The target was the Fe-S cluster assembly iron-binding protein IscA from Micrococcales, or possibly one domain of it.

Target sequence: MLEPTSVREALASVEPGKQVRVQAALVTEDDVPFLCDSVEDSDPEQCSDPKVEIVGAPIEELGLTERSGELTGEVDIVTTIDDQTATFVGLGSETTTREPP

Starting nanobody, numbered sequentially along the chain: EVQLLESGGGLVQPGGSLRLSCAASGRTSNILLMGWFRQAPGKGREFVATIWTDDGETYYGDSVKGRFTISRDNSKNTAYLQMNSLRAEDTAVYYCAALVPRRGSGGRSVSPYYWGQGTQVTVSS

Predicted starting complex, target first:
């Protein structure tokens, strides 16, 4: 089982191909989903830096809500991070540790 | 733009020490994280150590924990890597890296790490 990390920790220790479990906010900005550790009090809400773009995530399955035309919510997911882009691997819930290929 | 210049590499015997420096210039106020990565011939880039500019929090790769120490001089935008108890497996080109906030939207590429030109560290008896 992977230990959960913050976006801050994940970005600071990036290794190509290494799976990392991230518990974070997911916020879309101009329809681009980002992960971050905190969200700015703005309208629409925005990720505080540091943030990382997430690709391949099943947006409809993550329990996000719409506010001011953007999606927002808390997620617990497994990713790989390469060059400041996170690629979705699977859900990081306490019952799921990896998604089979 | 941010430019990074590494220095301090060289040839050293096993068990020896080196101190690397990375001087940042340009728009350095935007740097969130500075760090070091290394690449040995024929291998992928390996995470070595990073330091956050806001509070000085540090992270280390498993292969270097307890031997290497990263630090930063906030007033000079310079990161240092103190490398002790060096081993042959530490032989690599060491690259300084800096993470800056993403700018742009609408699916455009984020700014990646900025990278230095690299400095060679060779550990050989």
């Amino acid at each position: 089982m992977l230990e959960p990390t913050s976006v801050r920790e994940a970005l600071a220790s990036v290794e190509p191909g290494k799976q990392v479990r991230v518990q974070a906010a997911l916020v879309t900005e101009d329809d681009v989903p980002f992960l971050c550790d905190s969200v700015e009090d703005s309208d629409p809400e925005q990720c505080s830096d540091p943030k990382v773009e997430i690709v391949g995530a099943p947006i409809e399955e993550l329990g996000l809500t719409e506010r001011s035309g953007e999606l927002t919510g808390e997620v617990d997911i497994v990713t790989t991070i390469d060059d400041q882009t996170a690629t979705f691997v699977g859900l990081g819930s306490e019952t799921t540790t990896r998604e089979p290929p | 733009e941010v430019q990074l210049l590494e220095s301090g590499g060289g040839l050293v015997q096993p068990g020896g020490s080196l101190r690397l420096s990375c001087a940042a210039s340009g728009r350095t106020s935007n740097i969130l994280l500075m760090g070091w990565f290394r690449q040995a011939p024929g291998k992928g880039r390996e995470f070595v150590a990073t330091i956050w500019t806001d509070d000085g929090e540090t992270y280390y790769g498993d292969s270097v924990k307890g031997r290497f120490t990263i630090s930063r001089d906030n007033s000079k935008n310079t990161a240092y890597l103190q490398m002790n108890s060096l081993r042959a497996e530490d032989t690599a080109v060491y690259y300084c890296a800096a993470l800056v906030p993403r700018r742009g939207s609408g699916g455009r590429s984020v700014s990646p790490y900025y990278w230095g030109q690299g400095t060679q560290v060779t550990v050989s008896s």

All the structures and changes in binding that follow came from computation, not from measurement.

The first mutant combined T50Y, P101K and G107Q, and was predicted to destabilize the complex severely. In the starting nanobody, T50 in CDR2 lay against the target's A12 and hydrogen-bonded to its backbone. In CDR3, P101 rested on target D49 and G107 only grazed V32. The mutant could not be placed reliably on the target. A tyrosine may have been too large for the spot beside A12, but any of the swaps could have been responsible.

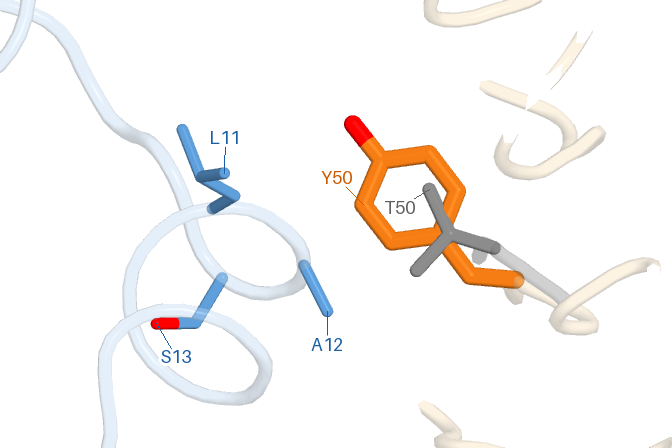
T50Y beside target L11, A12 and S13, with the old side chain gray, the new one orange and the target's residues blue. Dashes in these pictures mark polar contacts in a single prediction; some don't hold up in repeat predictions, and the text doesn't count them.

With L33P, D54E and Y113G, the modelled interface again deteriorated sharply. L33 in CDR1 had covered target A12, D54 in CDR2 had formed a salt bridge with R8, and Y113 in CDR3 had hydrogen-bonded to the backbone of L11. No trustworthy pose emerged. Glutamate kept the charge, but proline constrains the backbone and glycine gives up the whole side chain, so several anchors on the target's helix may have been disturbed together.

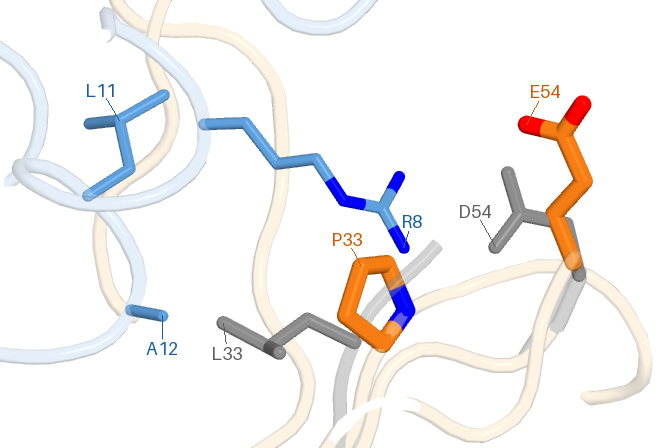
D54E and L33P near target R8, L11 and A12, with the mutant overlaid on the earlier pose.

Next came T50P, D54L and P112L, which were predicted to destabilize the complex. Proline still touched target A12 but had no hydroxyl for the hydrogen bond, and leucine 54 lost the salt bridge to R8. In CDR3, L112 settled against target Q84, which proline had only brushed. The nanobody shifted, gaining a salt bridge from its R45 to target D83 but bringing its E46 close to the like-charged E15. The gains apparently did not cover the polar losses.

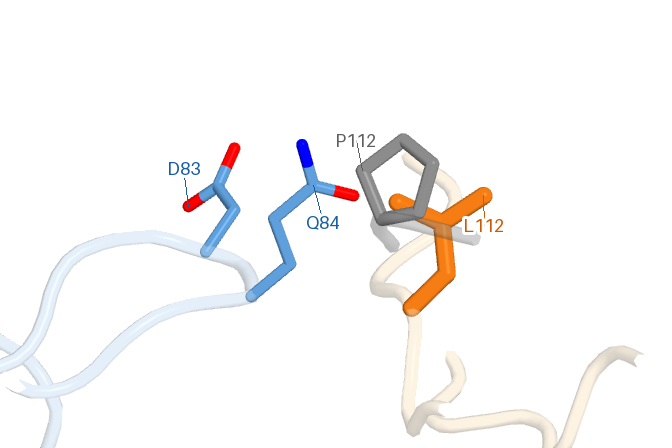
P112L beside target D83 and Q84.

The modelled interface also deteriorated with L32F, L99T and S111T. L32 in CDR1 had lain across target D49 and P50, whereas phenylalanine reached only P50. In CDR3, the shorter threonine at 99 lost leucine's contact with Q84, and position 111 remained at the fringe of that same target residue. Packing was lost with nothing to replace it.

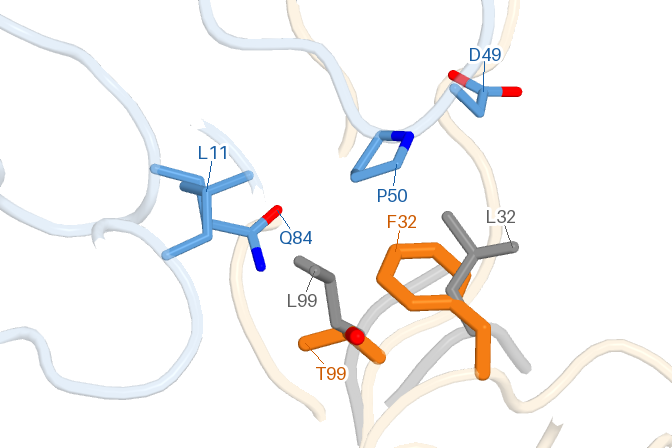
L32F and L99T with target L11, D49, P50 and Q84.

The swaps L33M, P101V and Y113F were predicted to stabilize the complex. M33 and V101 kept their predecessors' contacts with target A12 and D49. F113 gave up the tyrosine's hydrogen bond and instead nestled against L11, V14 and D83, a partly hydrophobic patch that plausibly suited a plain aromatic ring. The pose moved too: framework F37 met target V14, the F47 backbone bonded to E15, and S109 bonded to D49, while L99 left Q84. No single swap could take the credit, and all three went into the new parent sequence.

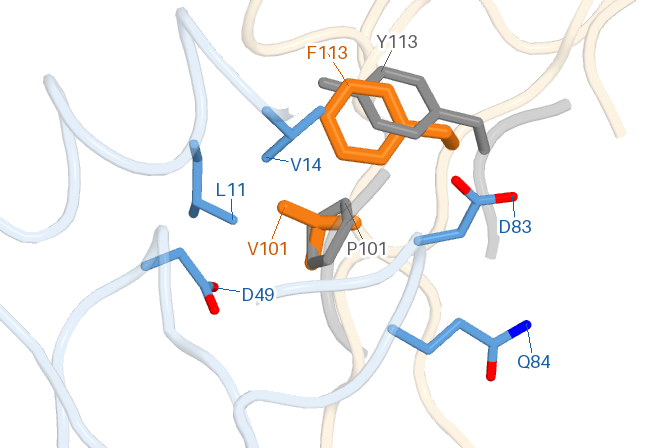
Y113F and P101V with target L11, V14, D49, D83 and Q84.

On that background, D54W, D55Q and V101K made the modelled interface deteriorate drastically. Both CDR2 aspartates had formed salt bridges with target R8, and V101 had rested on D49. The mutant had no dependable pose. Removing negative charge from around the arginine was a likely cause, although lysine at 101 had now appeared in two mutants that could not be placed.

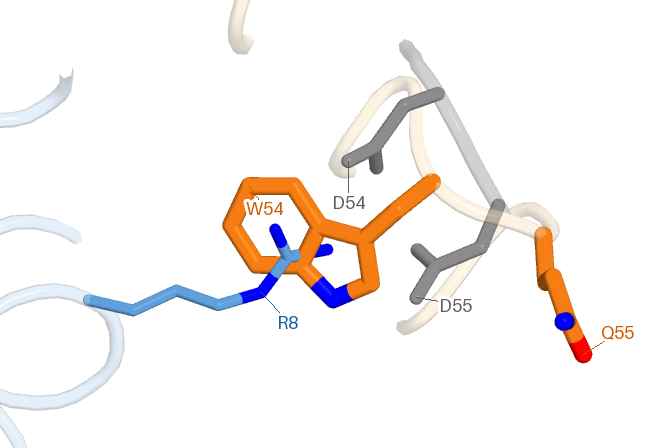
D54W and D55Q near target R8, with the mutant overlaid on the earlier pose.

A lone swap, P112Q, improved the modelled interface and was carried forward. Proline had been leaning on target Q84, while glutamine only skimmed D83 and Q84, so the contacts did not explain the gain. Releasing the proline's constraint on the CDR3 backbone was one possibility.

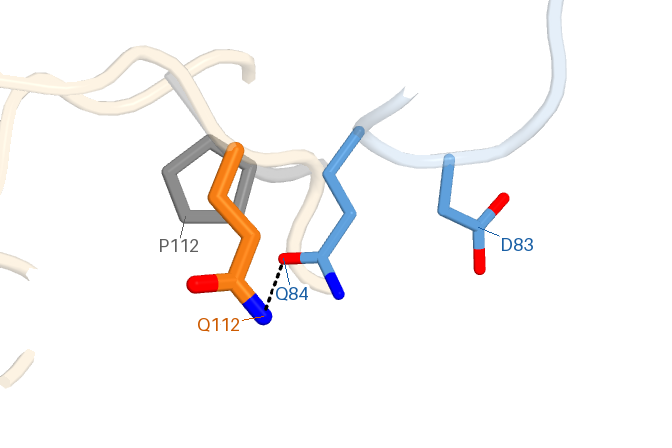
P112Q beside target D83 and Q84.

S111W, also made alone, was predicted to destabilize the complex greatly. The serine had been hydrogen-bonding to the backbone of target K51. Tryptophan kept a bond there and spread over L11, P50, K51, V52 and Q84. But the nanobody's L32 came off P50, V101 came off D49, and S109 lost its backbone bond to K51. The big ring seems to have won its own contacts at its neighbors' expense.

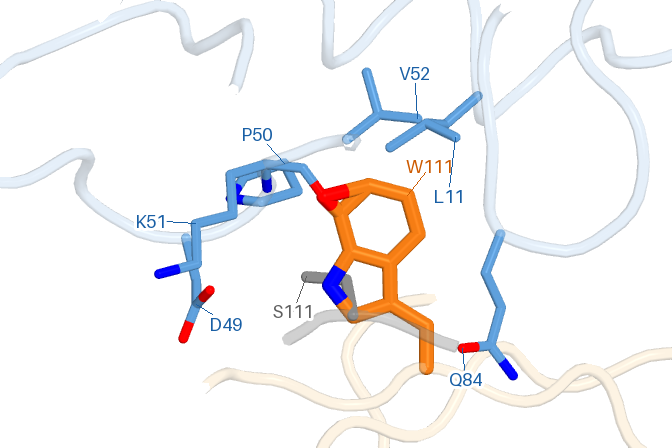
S111W among target L11, D49, P50, K51, V52 and Q84.

A large deterioration of the modelled interface followed D54S, D55R and R108P. In the parent sequence, the aspartates paired with target R8, while R108 in CDR3 paired with D30 and lay against F34. No credible pose was found. These swaps removed charge pairs at two separate sites and put a positive residue where it would probably face R8.

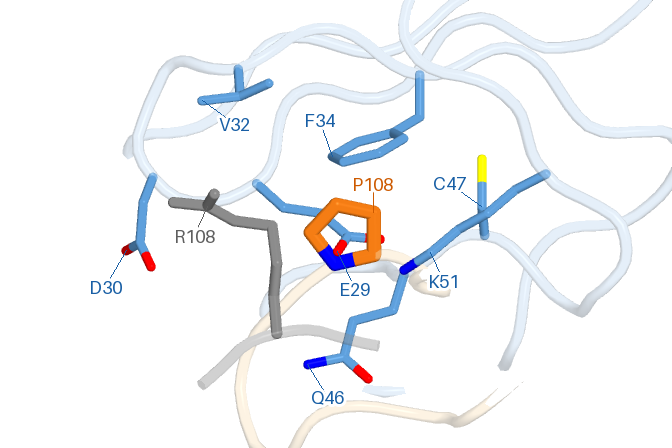
R108P near target E29, D30, V32, F34, Q46, C47 and K51, with the mutant overlaid on the earlier pose.

Together, M33F, S111W and F113Y were predicted to destabilize the complex. F33 added target L11 to methionine's contact with A12, and W111 kept the bond to K51 while engaging Q84. Y113 regained its bond to the L11 backbone, but of phenylalanine's packing partners it retained only V14. Elsewhere, the nanobody's L32 lost P50, F37 lost V14, and R45 lost its salt bridge to D83. Once more, a tryptophan at 111 came with losses around it.

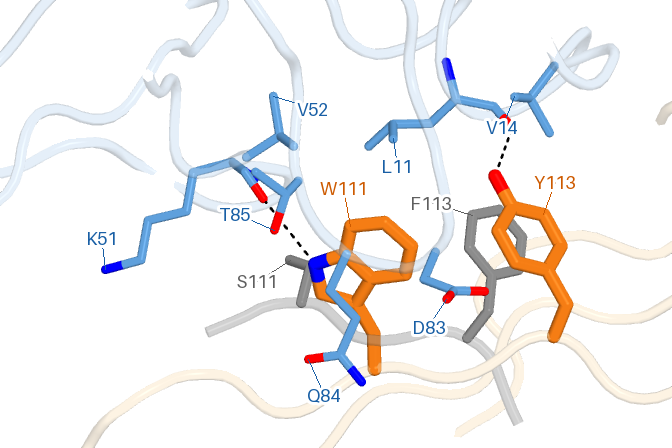
S111W and F113Y with target L11, V14, K51, V52, D83, Q84 and T85.

The modelled interface deteriorated badly under D54Y, Q112L and F113Y. Tyrosine 54 found no lasting partner in place of the salt bridge to target R8. L112 pressed more closely on Q84 than glutamine had, and Y113 traded packing on L11 for a bond to its backbone, keeping V14 and D83. The lost charge pair was the most obvious cost, though the other swaps might have contributed.

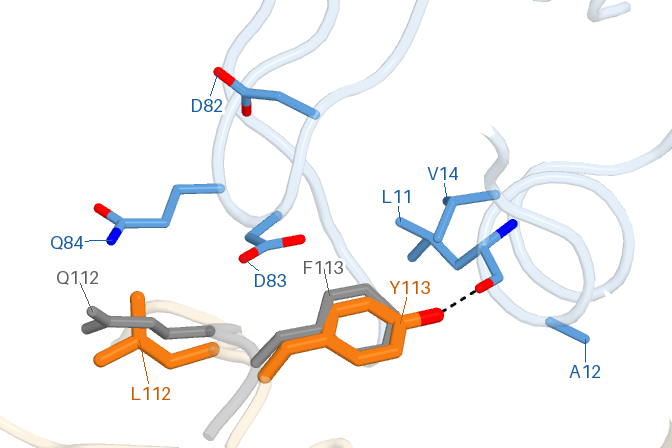
F113Y and Q112L with target L11, A12, V14, D82, D83 and Q84.

L32E, W52I and V110F were predicted to be strongly destabilizing. W52 in CDR2 had spanned target R8, A12 and P50, linking the helix to a loop, and isoleucine reached only R8. Glutamate at 32 largely lost leucine's contact with P50 and placed a negative charge near D49. F110, like valine, hardly met K51. Although S109 gained a bond to K51, framework R45 and W115 both let go of target D83. Thinner hydrophobic cover over A12 and P50 probably mattered.

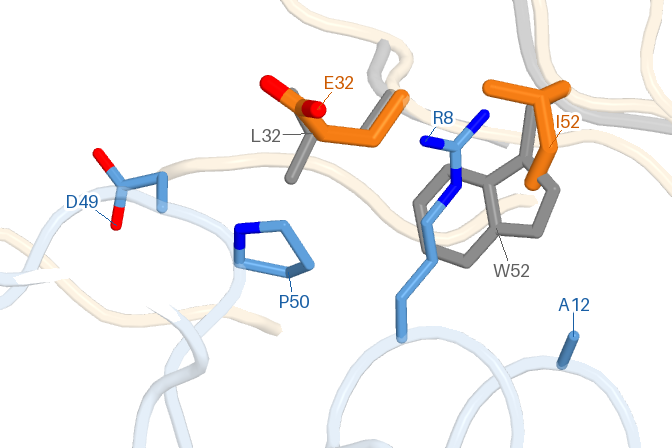
W52I and L32E with target R8, A12, D49 and P50.

With S109F, S111K and F113Q, the modelled interface deteriorated heavily. Both serines had hydrogen-bonded to target K51, and F113 had covered L11, V14 and D83. The mutant could not be positioned with any certainty. A lysine next to the target's lysine, or a polar amide on the hydrophobic patch, could each have been costly.

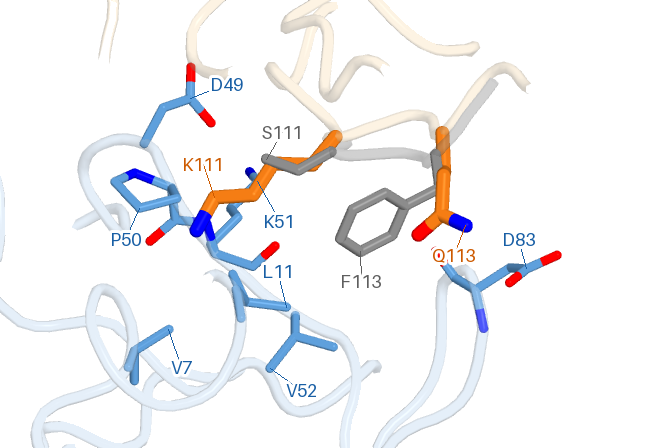
F113Q and S111K near target V7, L11, D49, P50, K51, V52 and D83, with the mutant overlaid on the earlier pose.

The modelled interface improved with S109T, V110I and S111N, which were all adopted into the parent sequence. T109 kept the backbone bond to target K51 and added a side-chain bond. I110 reached F34, where valine had only grazed K51. N111 held on to the K51 backbone, lay against that residue and also bonded to D49. Meanwhile the nanobody's L32 regained D49 as V101 slipped off it. Modest extensions that preserved each residue's polar or hydrophobic character seemed to suit this stretch, though their separate shares were unknown.

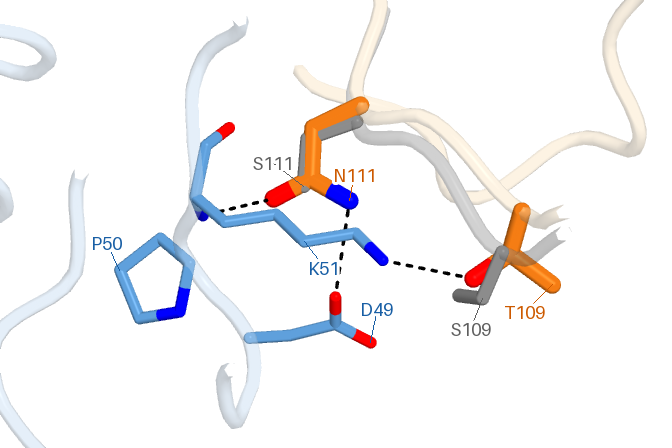
S111N and S109T with target D49, P50 and K51.

W52Y left the modelled interface essentially unchanged, and the parent sequence kept its tryptophan. Tyrosine still lay against target R8 and P50. It lost A12 but hydrogen-bonded to the backbone of R8, apparently an even trade.

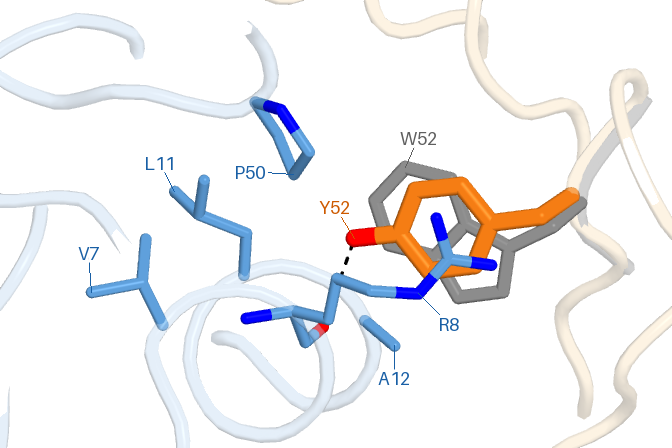
W52Y with target V7, R8, L11, A12 and P50.

The combination of W52F, Y59F and V101Y was predicted to destabilize the complex. F52 kept target R8 and A12 but lost P50, with no hydroxyl to compensate. F59 in CDR2 sat on E9 and A12 as tyrosine had, and position 101 stayed marginal to D49. Farther away, Q112 lost the packing and hydrogen bond that it had by then formed with target Q84, and F113 lost a backbone bond to D83. The cost may therefore have been spread across the interface.

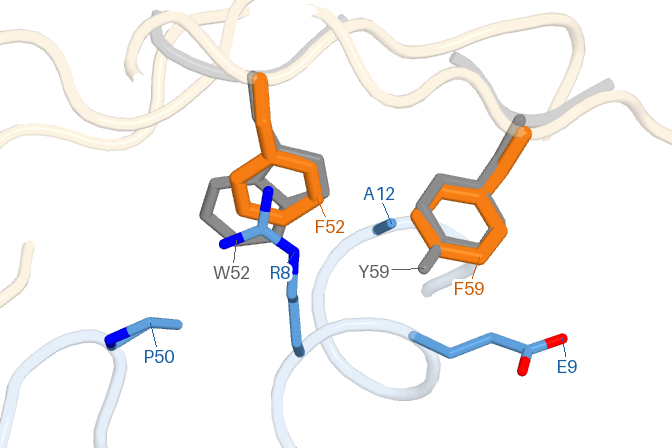
W52F and Y59F with target R8, E9, A12 and P50.

T50D, Q112V and F113W brought a steep deterioration of the modelled interface. Aspartate still touched target A12 but lost threonine's bond to its backbone carbonyl, which a carboxylate cannot donate. V112 gave up the bond to Q84, and W113 kept only packing on D83, leaving L11 and V14. The nanobody's M33 and W52 also came off A12, and R45 came off P16. New contacts from CDR3 to target D49 and E29 apparently could not offset the looser hold on the helix.

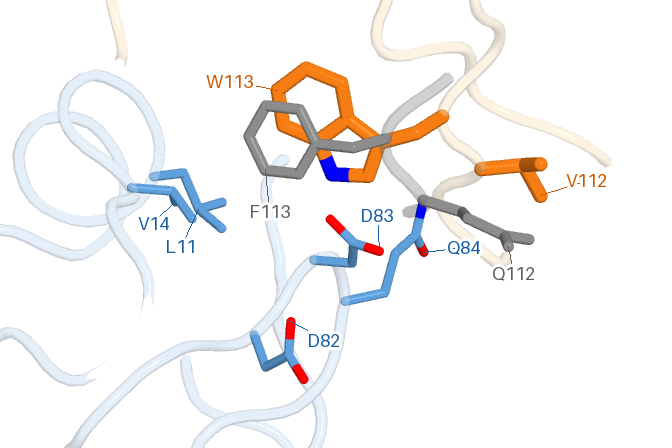
F113W and Q112V with target L11, V14, D82, D83 and Q84.

The best design overall carried L33M, P101V, S109T, V110I, S111N, P112Q and Y113F. It had a confidently modelled interface and was predicted to form a far more stable complex than the starting nanobody.

Final sequence: EVQLLESGGGLVQPGGSLRLSCAASGRTSNILMMGWFRQAPGKGREFVATIWTDDGETYYGDSVKGRFTISRDNSKNTAYLQMNSLRAEDTAVYYCAALVVRRGSGGRTINQFYWGQGTQVTVSS

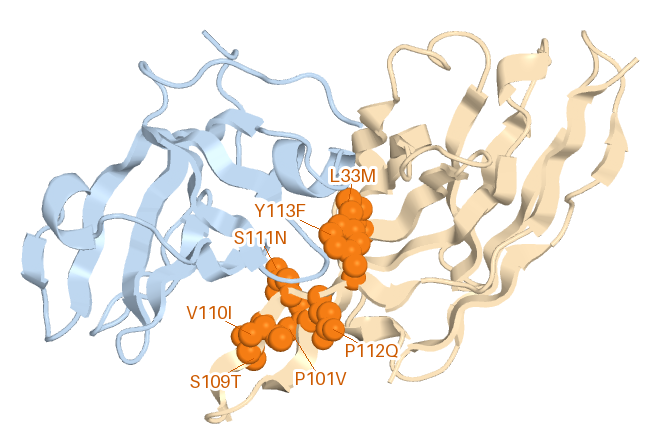
The whole final complex, with the target pale blue, the nanobody pale orange and the side chains that differ from the start as orange spheres.

So what did this target want? At its helix, the predictions favored acidic nanobody residues at 54, 55 and 57 around R8, a small hydrogen-bond donor at 50 against A12, and tryptophan or tyrosine at 52 reaching across to P50. Binder L32, M33, F47 and Y59 supplied the surrounding packing. In CDR3, they favored arginine at 108 for target D30, compact polar residues at 109 and 111 for K51 and D49, isoleucine at 110 for F34, glutamine at 112 beside Q84, and phenylalanine at 113 over L11 and V14.

The predictions argued most directly against tryptophan at 111. They also disfavored mutants that replaced D54 or T50, put lysine at 101, changed L32, or used isoleucine or phenylalanine at 52, although those swaps always came with others. Extra contacts at one position were not enough when the neighboring residues lost theirs.